# Substitutions in a minibinder against an ACT domain-containing protein

The target is an ACT domain-containing protein from Alphaproteobacteria.

Target sequence: MASKVILTVIGSDRPGLTAALAQAVLDAGGNWLESHLARLAGRYVGSVLVEIAPERLAVLHKAVADVDAKGLNVSLVDAGEGAAETGTRLTLQLVAQDRPGIVNELAQALSPLKVNIEQLETTAEDGAWSGARLFRAEVVASLPPGVSEADVQAALEGVSAEIMVDLA

Starting binder sequence: SAEEKRIARKLARFERFANKRIKRVAKMKKGEAEEKALLYMGIGDFMFKQIIESASDPKLKEELKKLKIKTLAKLNKKFQKTIKKLPN

Folding the sequences together gives this model.
């Protein structure tokens, strides 16, 4: 009966954008479920999962288009149908020497383990000791059966001596 | 306490990190060793910051901040000592 849709959002970072988007969802008769919204490089960006009756999708589409006219670019995407997660959830922090390709190297190291990255937050920042630039990541992942936290830590740290993983 | 045991594990891990990187620097050319030592000090600083942030007791946080200063100063001295022994 109810459908789930994803709103993808990008716009200028100004006050009231979340309130405008939330009002549009409510006015359309939708229910705001999961969301990931953040400020990134001076922009407001992210996604919102909305539960809504199928017959009201056209209303939601119009409501988000009106928000879009106010400088917030919003798109609707059908929510996927995913299998239930069957693995262990892991949160870790990683610090490394910043370099081009570091995210690709980390992803490639995890690929043989079939680890699913559910959330990834990254920053490149100057270290306290001048002349060193650091890449920092916070990762939320799901581990398939038979894969341990130690396996993940070893795989990531195996990429180079300049990578340290901290398990919570 | 559980917090103290968790902090102790993180400190032990820091010590292993430090020891391994001293050994690694000892095998480098002097120029590379100088660059890597700065990088490892930056990584170590971040690791120790995370240990401090993980503590909830304000008195423990204060003790860890003091320990960080002493520990990083000692580590930097070890890097410099090791680098001085390297051939050019």
């Amino acid at each position: 009966m109810a459908s789930k849709v994803i709103l993808t959002v990008i716009g200028s970072d100004r006050p009231g954008l979340t309130a405008a988007l939330a009002q549009a969802v409510l006015d359309a008769g939708g229910n705001w479920l999961e969301s990931h919204l953040a400020r990134l490089a001076g922009r407001y960006v992210g996604s919102v999962l909305v539960e809504i009756a199928p017959e009201r999708l056209a209303v939601l589409h119009k409501a988000v288009a009106d928000v879009d006219a106010k400088g917030l670019n919003v798109s609707l995407v059908d929510a996927g149908e995913g299998a239930a997660e069957t693995g262990t959830r892991l949160t870790l922090q990683l610090v490394a020497q910043d370099r081009p390709g570091i995210v690709n190297e980390l992803a490639q190291a995890l690929s043989p383990l079939k680890v699913n990255i559910e959330q990834l937050e990254t920053t490149a920042e100057d270290g306290a000791w001048s002349g060193a630039r650091l890449f920092r990541a916070e990762v939320v992942a799901s581990l398939p059966p038979g894969v341990s936290e130690a396996d993940v830590q070893a795989a990531l740290e195996g990429v180079s001596a300049e990578i340290m993983v901290d398990l919570a | 306490s559980a917090e103290e045991k968790r902090i102790a594990r993180k400190l032990a891990r820091f010590e292993r990190f430090a020891n391994k990187r001293i050994k690694r620097v000892a095998k480098m050319k002097k120029g590379e060793a100088e660059e890597k030592a700065l990088l490892y000090m930056g990584i170590g600083d971040f690791m120790f910051k995370q240990i401090i942030e993980s503590a909830s007791d304000p008195k423990l946080k204060e003790e860890l901040k003091k320990l960080k200063i002493k520990t990083l100063a000692k580590l930097n001295k070890k890097f410099q000592k090791t680098i001085k022994k390297l051939p050019n």

Every structure and binding outcome here is predicted rather than measured.

## L38R and L39E

What happens when two leucines in the binder's second helix become charged? Leu38 grazes the target's Trp129, Ser130 and Ala132, while Leu39 rests against its Gln97 and Glu162.

Predicted affinity is far lower, and the model cannot place the binder reliably. Glu39 may repel target Glu162, though Arg38 could also contribute. The starting design remains the parent, on which the next step builds.

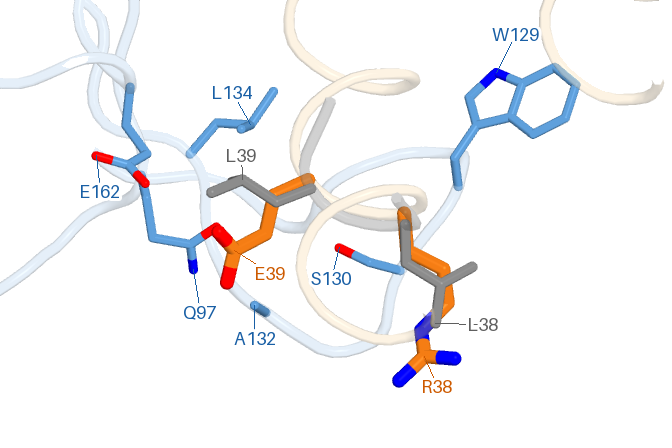
L38R and L39E near target Gln97, Trp129 and Glu162, with old side chains gray, new ones orange and target residues blue. Throughout, dashed lines are the polar contacts of just the one model drawn; only those that persist from model to model count as bonds in the text.

## L39W and G42L

Is there room for more bulk on helix 2? Binder Leu39 meets target Gln97 and Glu162, and Gly42 lightly touches target Trp129 and Leu134.

By the model, this variant is far less likely to bind. No dependable complex emerges, so crowding by either larger side chain is only a plausible explanation.

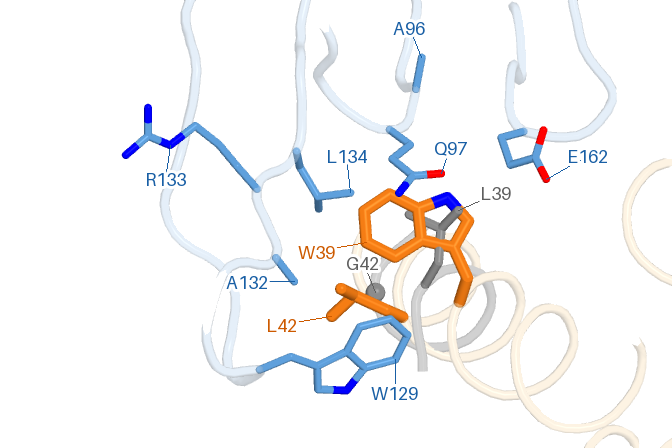
L39W and G42L beside target Gln97, Trp129, Leu134 and Glu162.

## G42D and F46L

How does aspartate at binder position 42 fare alongside leucine at 46? Gly42 scarcely reaches target Trp129 and Leu134, while Phe46 lies against target Val95 and Arg136.

Predicted affinity is far higher, and this design becomes the parent. Asp42 nestles against the target's loop, hydrogen bonding to the backbone of Ala128, Trp129 and Ser130 and to the Ser130 side chain. Leu46 keeps the old contacts and adds target Leu134, while binder Asp45 gains a hydrogen bond to Trp129. A short carboxylate suits a cluster of backbone NH groups and probably anchors the loop, although this step cannot separate the two substitutions.

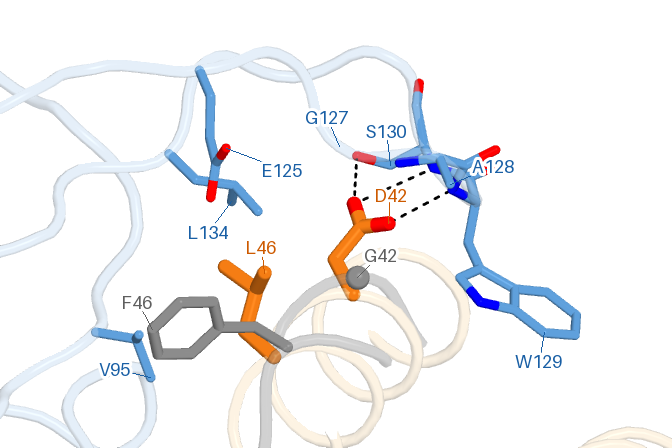
G42D and F46L with target Val95, Leu134 and the loop from Gly127 to Ser130.

## D42G and L46K

What if binder Asp42, bonded to that loop, returns to glycine while Leu46, against target Val95, Leu134 and Arg136, becomes lysine?

The model rates the variant less likely to bind than the parent. Lys46 keeps Val95 and forms a salt bridge with target Glu125, but the loop hydrogen bonds from position 42 vanish. Their loss probably outweighs the new charge pair.

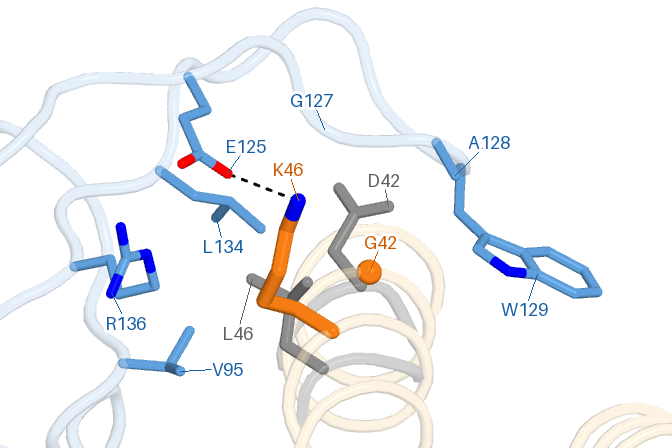
D42G and L46K near target Val95, Glu125, Trp129 and Arg136.

## L39V and M47I

Do beta-branched side chains suit helix 2? Binder Leu39 touches target Gln97 and Glu162, and Met47 leans on target Met164.

Predicted affinity is about the same, and the parent is kept. Val39 holds Gln97 but loses Glu162, while Ile47 reaches target Val95 as well as Met164. These small shifts in packing may cancel.

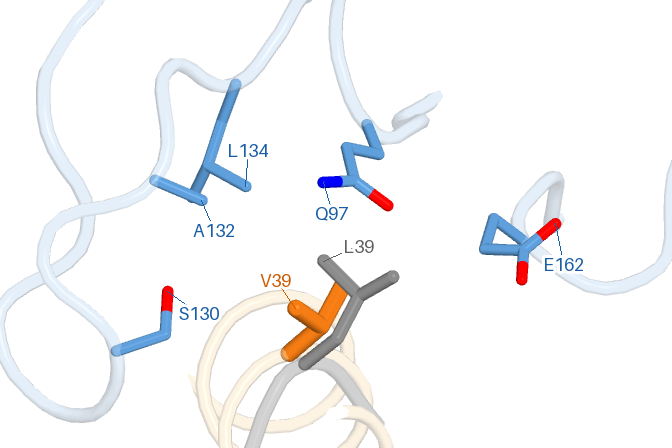
L39V beside target Gln97 and Glu162.

## I43W and N76E

What follows from tryptophan at binder position 43 and glutamate at 76? Ile43 sits against target Glu162 and Met164, and Asn76, in helix 3, against target Trp129.

The pair lowers predicted affinity. Trp43 adds contacts with target Val95, Ala96, Leu134 and Ile163, and Glu76 hydrogen bonds to Trp129. However, binder Lys10 and Arg13 lose their salt bridges to target Asp166 and Glu157, suggesting that the large ring displaces helix 1.

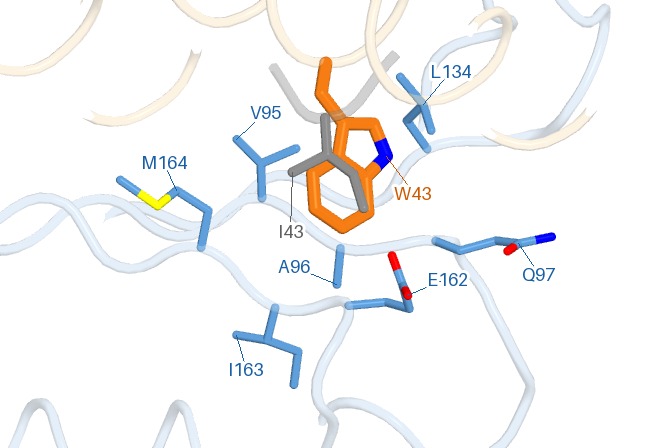
I43W among target Val95, Leu134, Glu162 and Met164.

## D42H and D45L

Can histidine and leucine replace two binder aspartates? Asp42 hydrogen bonds to the target loop from Ala128 to Ser130, and Asp45 to Trp129.

Binding becomes far less likely, by the model, which finds no convincing arrangement. Histidine probably fits the loop poorly, and leucine's side chain cannot hydrogen bond.

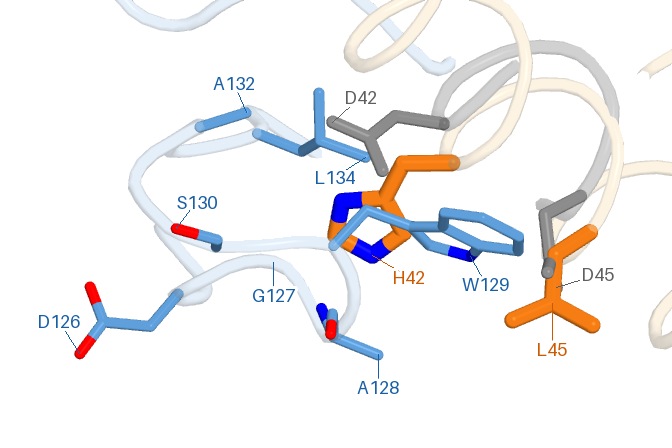
D42H and D45L near target Ala128, Trp129 and Ser130.

## D42H and Q50F

How does the same histidine fare with a different partner? It again replaces the binder's loop-bound Asp42, while phenylalanine replaces Gln50, which touches target Gln93.

Predicted affinity is again far lower, with no trustworthy structure. Histidine is common to both steps and so is the likelier cause, though Phe50 may add harm.

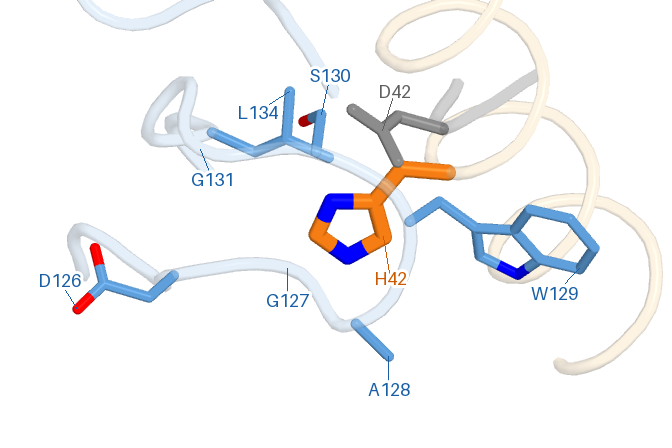
D42H beside target Gly127, Ala128, Trp129 and Ser130.

## K10Q and L38F

What comes of removing a charge in helix 1 and adding a ring in helix 2? Binder Lys10 pairs with target Asp166 and hydrogen bonds to the Leu167 backbone, while Leu38 rests on target Trp129 and Ser130.

This design has lower predicted affinity. Gln10 only brushes Asp166, whereas Phe38 keeps both of leucine's partners, so the lost lysine interactions are the more apparent explanation.

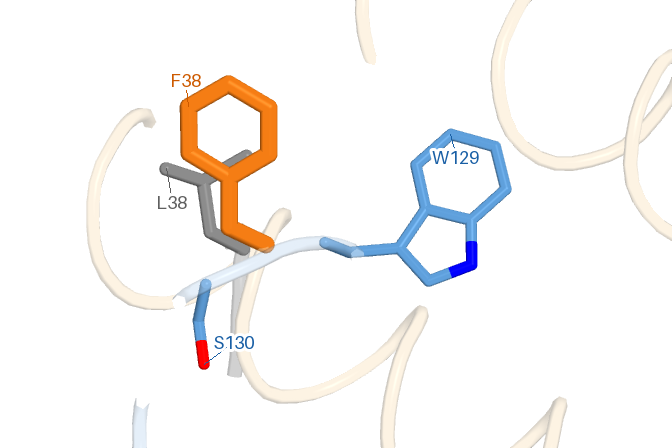
L38F against target Trp129 and Ser130.

## I43V and E53F

What if binder Ile43, against target Glu162 and Met164, shrinks to valine while Glu53, salt bridged to target Arg136, becomes phenylalanine?

The model finds binding about equally likely, and the parent stays. Val43 touches target Val95 and Glu162, Phe53 finds no lasting partner, and binder Lys36 loses its bridge to Glu162. New packing, including binder Leu72 on target Trp129, may offset the lost charge pairs.

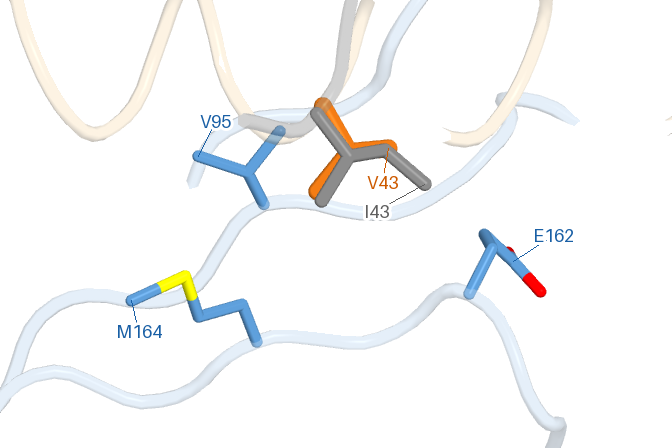
I43V among target Val95, Glu162 and Met164.

## R21H and L46E

How does the binder respond to histidine at 21 and glutamate at 46? Arg21 hydrogen bonds to the backbone of target Ala161, and Leu46 contacts target Val95, Leu134 and Arg136.

Predicted affinity hardly moves, so neither substitution is carried forward. His21 preserves the backbone bond. Glu46 forms a salt bridge with Arg136 but sits near target Glu125, so attraction and repulsion may balance.

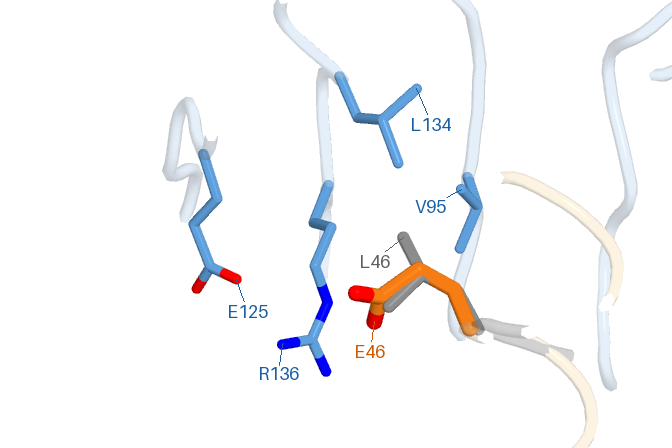
L46E with target Val95, Glu125, Leu134 and Arg136.

## R21K and D42G

What happens when lysine replaces binder Arg21, bonded to target Ala161, and glycine replaces the loop-bound Asp42?

The result is lower predicted affinity. Lys21 maintains the backbone bond, but Gly42 makes only glancing contact with target Trp129 and Leu134. This again points to the aspartate's hydrogen bonds.

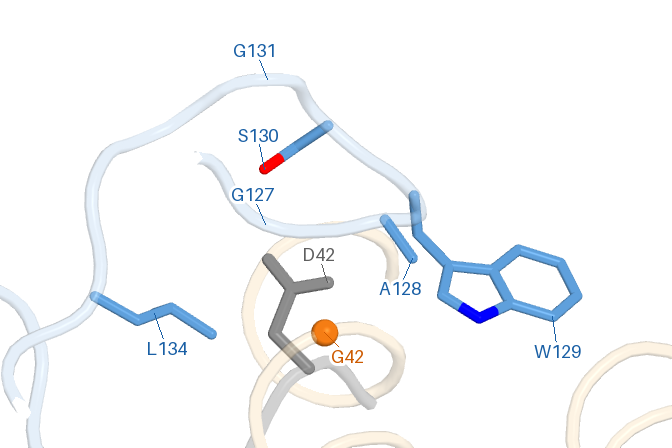
D42G beside target Ala128, Trp129, Ser130 and Leu134.

## R13P and L39R

Does the binder accept proline at 13 and arginine at 39? Arg13 touches target Gln153, pairs with Glu157 and bonds to the Val165 backbone. Leu39 meets target Gln97 and Glu162.

By the model, the variant is less likely to bind. Pro13 loses those interactions and just skims target Met164, while Arg39 retains only Gln97. Proline may also distort helix 1, since it lacks a backbone NH.

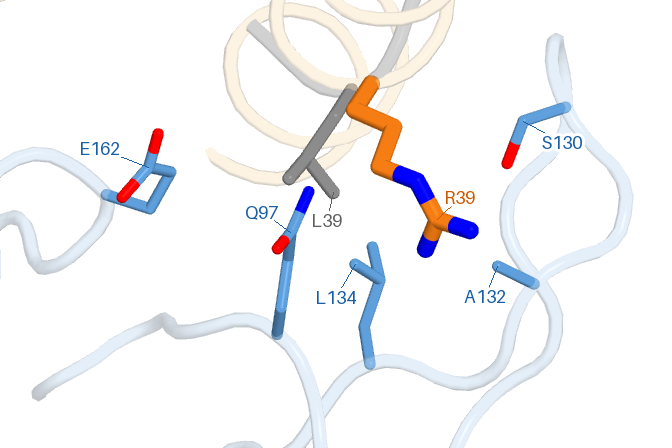
L39R near target Gln97 and Glu162.

## R13K and R24I

Must these two helix 1 residues be arginine? Binder Arg13 engages target Gln153, Glu157 and Val165, while Arg24 lies against target Ala161.

Predicted affinity is essentially unchanged, and the parent is retained. Lys13 keeps the salt bridge and backbone bond, so lysine appears sufficient. Ile24 hardly reaches Ala161, suggesting that this contact matters little.

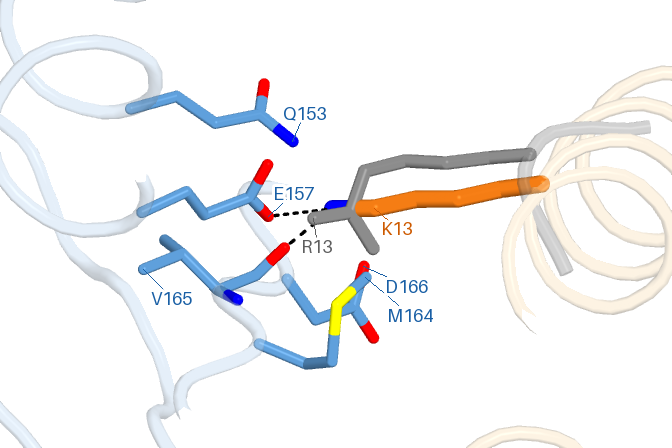
R13K with target Gln153, Glu157 and Val165.

## M41E and N76S

Binder Met41 and Asn76 both press against target Trp129, so what do glutamate and serine do in their places?

They make binding far less likely in the model. Glu41 still touches the ring, but Ser76 has no stable contact, and binder Asp45 loses its hydrogen bond to Trp129. A charge beside the largely nonpolar indole, together with less cover from helix 3, probably spoils the tryptophan's surroundings.

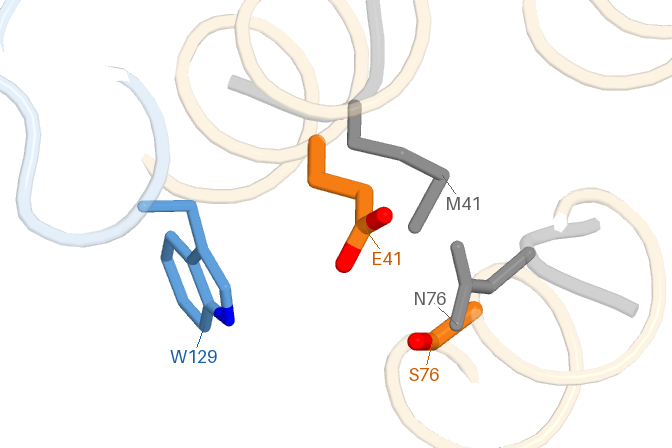
M41E and N76S around target Trp129.

## R13K and M41H

What if lysine at binder position 13 accompanies histidine at 41? Arg13 contacts target Gln153, Glu157 and Val165, and Met41 flanks target Trp129.

Predicted affinity is lower. Lys13 keeps the polar bonds and His41 touches Trp129, but that tryptophan loses its hydrogen bond to binder Asp45 and its contact with Asn76. Since R13K is tolerated alongside R24I, the rigid, more polar histidine is the likelier cause.

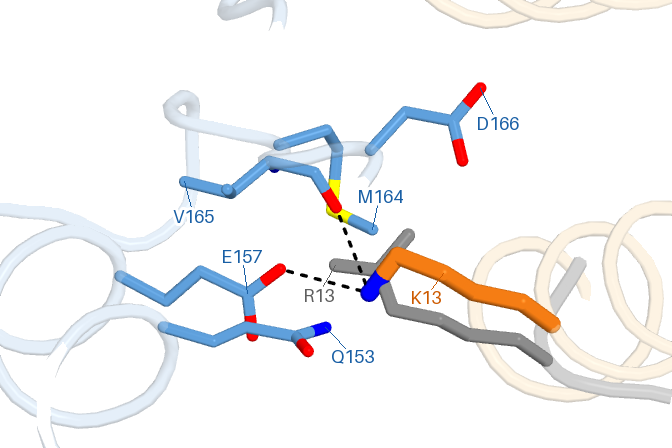
R13K near target Glu157, Val165 and Asp166.

## K49R and Q50S

How do arginine and serine fare further along helix 2? Binder Lys49 sits near the like charge of target Arg136, and Gln50 rests on target Gln93.

Predicted affinity is higher, making this the new parent. Arg49 forms a salt bridge with target Glu125, and Ser50 hydrogen bonds to Arg136. Binder Arg13 also shifts from target Glu157 and Val165 to Asp166 and Leu167. Exchanging a repulsion for two polar bonds plausibly explains the gain, though neither substitution is tested alone.

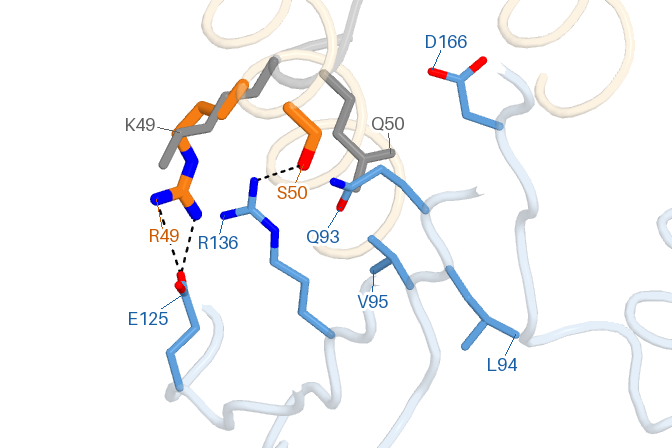
K49R and Q50S with target Gln93, Glu125 and Arg136.

## L38H and D42Y

Do polar rings suit the target loop? Binder Leu38 lies against target Trp129 and Ser130, and Asp42 bonds to the backbone from Ala128 to Ser130.

The model judges this variant far less likely to bind and leaves its placement uncertain. Tyrosine is probably too large for the aspartate's niche, though His38 may share the cost.

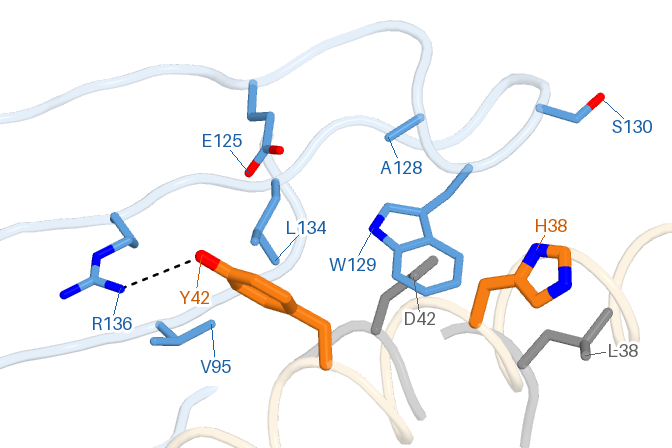
L38H and D42Y near target Ala128, Trp129, Ser130 and Leu134.

## G42D, F46L, K49R and Q50S together

The best design in the series carries these four substitutions, and its predicted affinity is far higher than the starting binder's.

Final sequence: SAEEKRIARKLARFERFANKRIKRVAKMKKGEAEEKALLYMDIGDLMFRSIIESASDPKLKEELKKLKIKTLAKLNKKFQKTIKKLPN

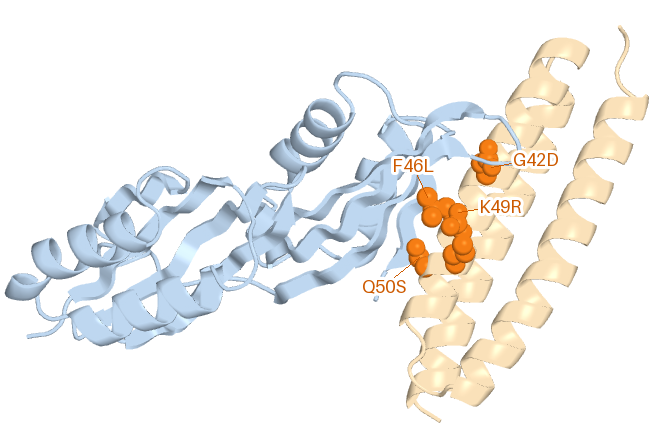
The final complex, with the target pale blue, the binder pale orange and side chains that differ from the start as orange spheres.

## What this target wants from a binder

The predictions chiefly favor a close fit around the target's Trp129 loop. Binder Asp42 supplies a small hydrogen bond acceptor for its backbone, while nonpolar Leu38 and Met41 and polar Asp45 and Asn76 surround the tryptophan. Designs with glycine at 42 have lower predicted affinity, and those with leucine, histidine or tyrosine far lower, always alongside a second substitution.

Along the target's strands, the model favors modest hydrophobic side chains at binder positions 39, 43 and 47, with Phe14, Phe17 and Met47 covering target Met164. Binder position 46 accepts leucine or glutamate, and Arg49 and Ser50 complement target Glu125 and Arg136. On helix 1, positive charges at 10 and 13 suit the target's acidic Asp166 and Glu157, while position 21 accepts several hydrogen bond donors.

The predictions argue against bulk at binder position 42, tryptophan at 39 or 43, charge at 39, glutamate or histidine at 41, and proline at 13.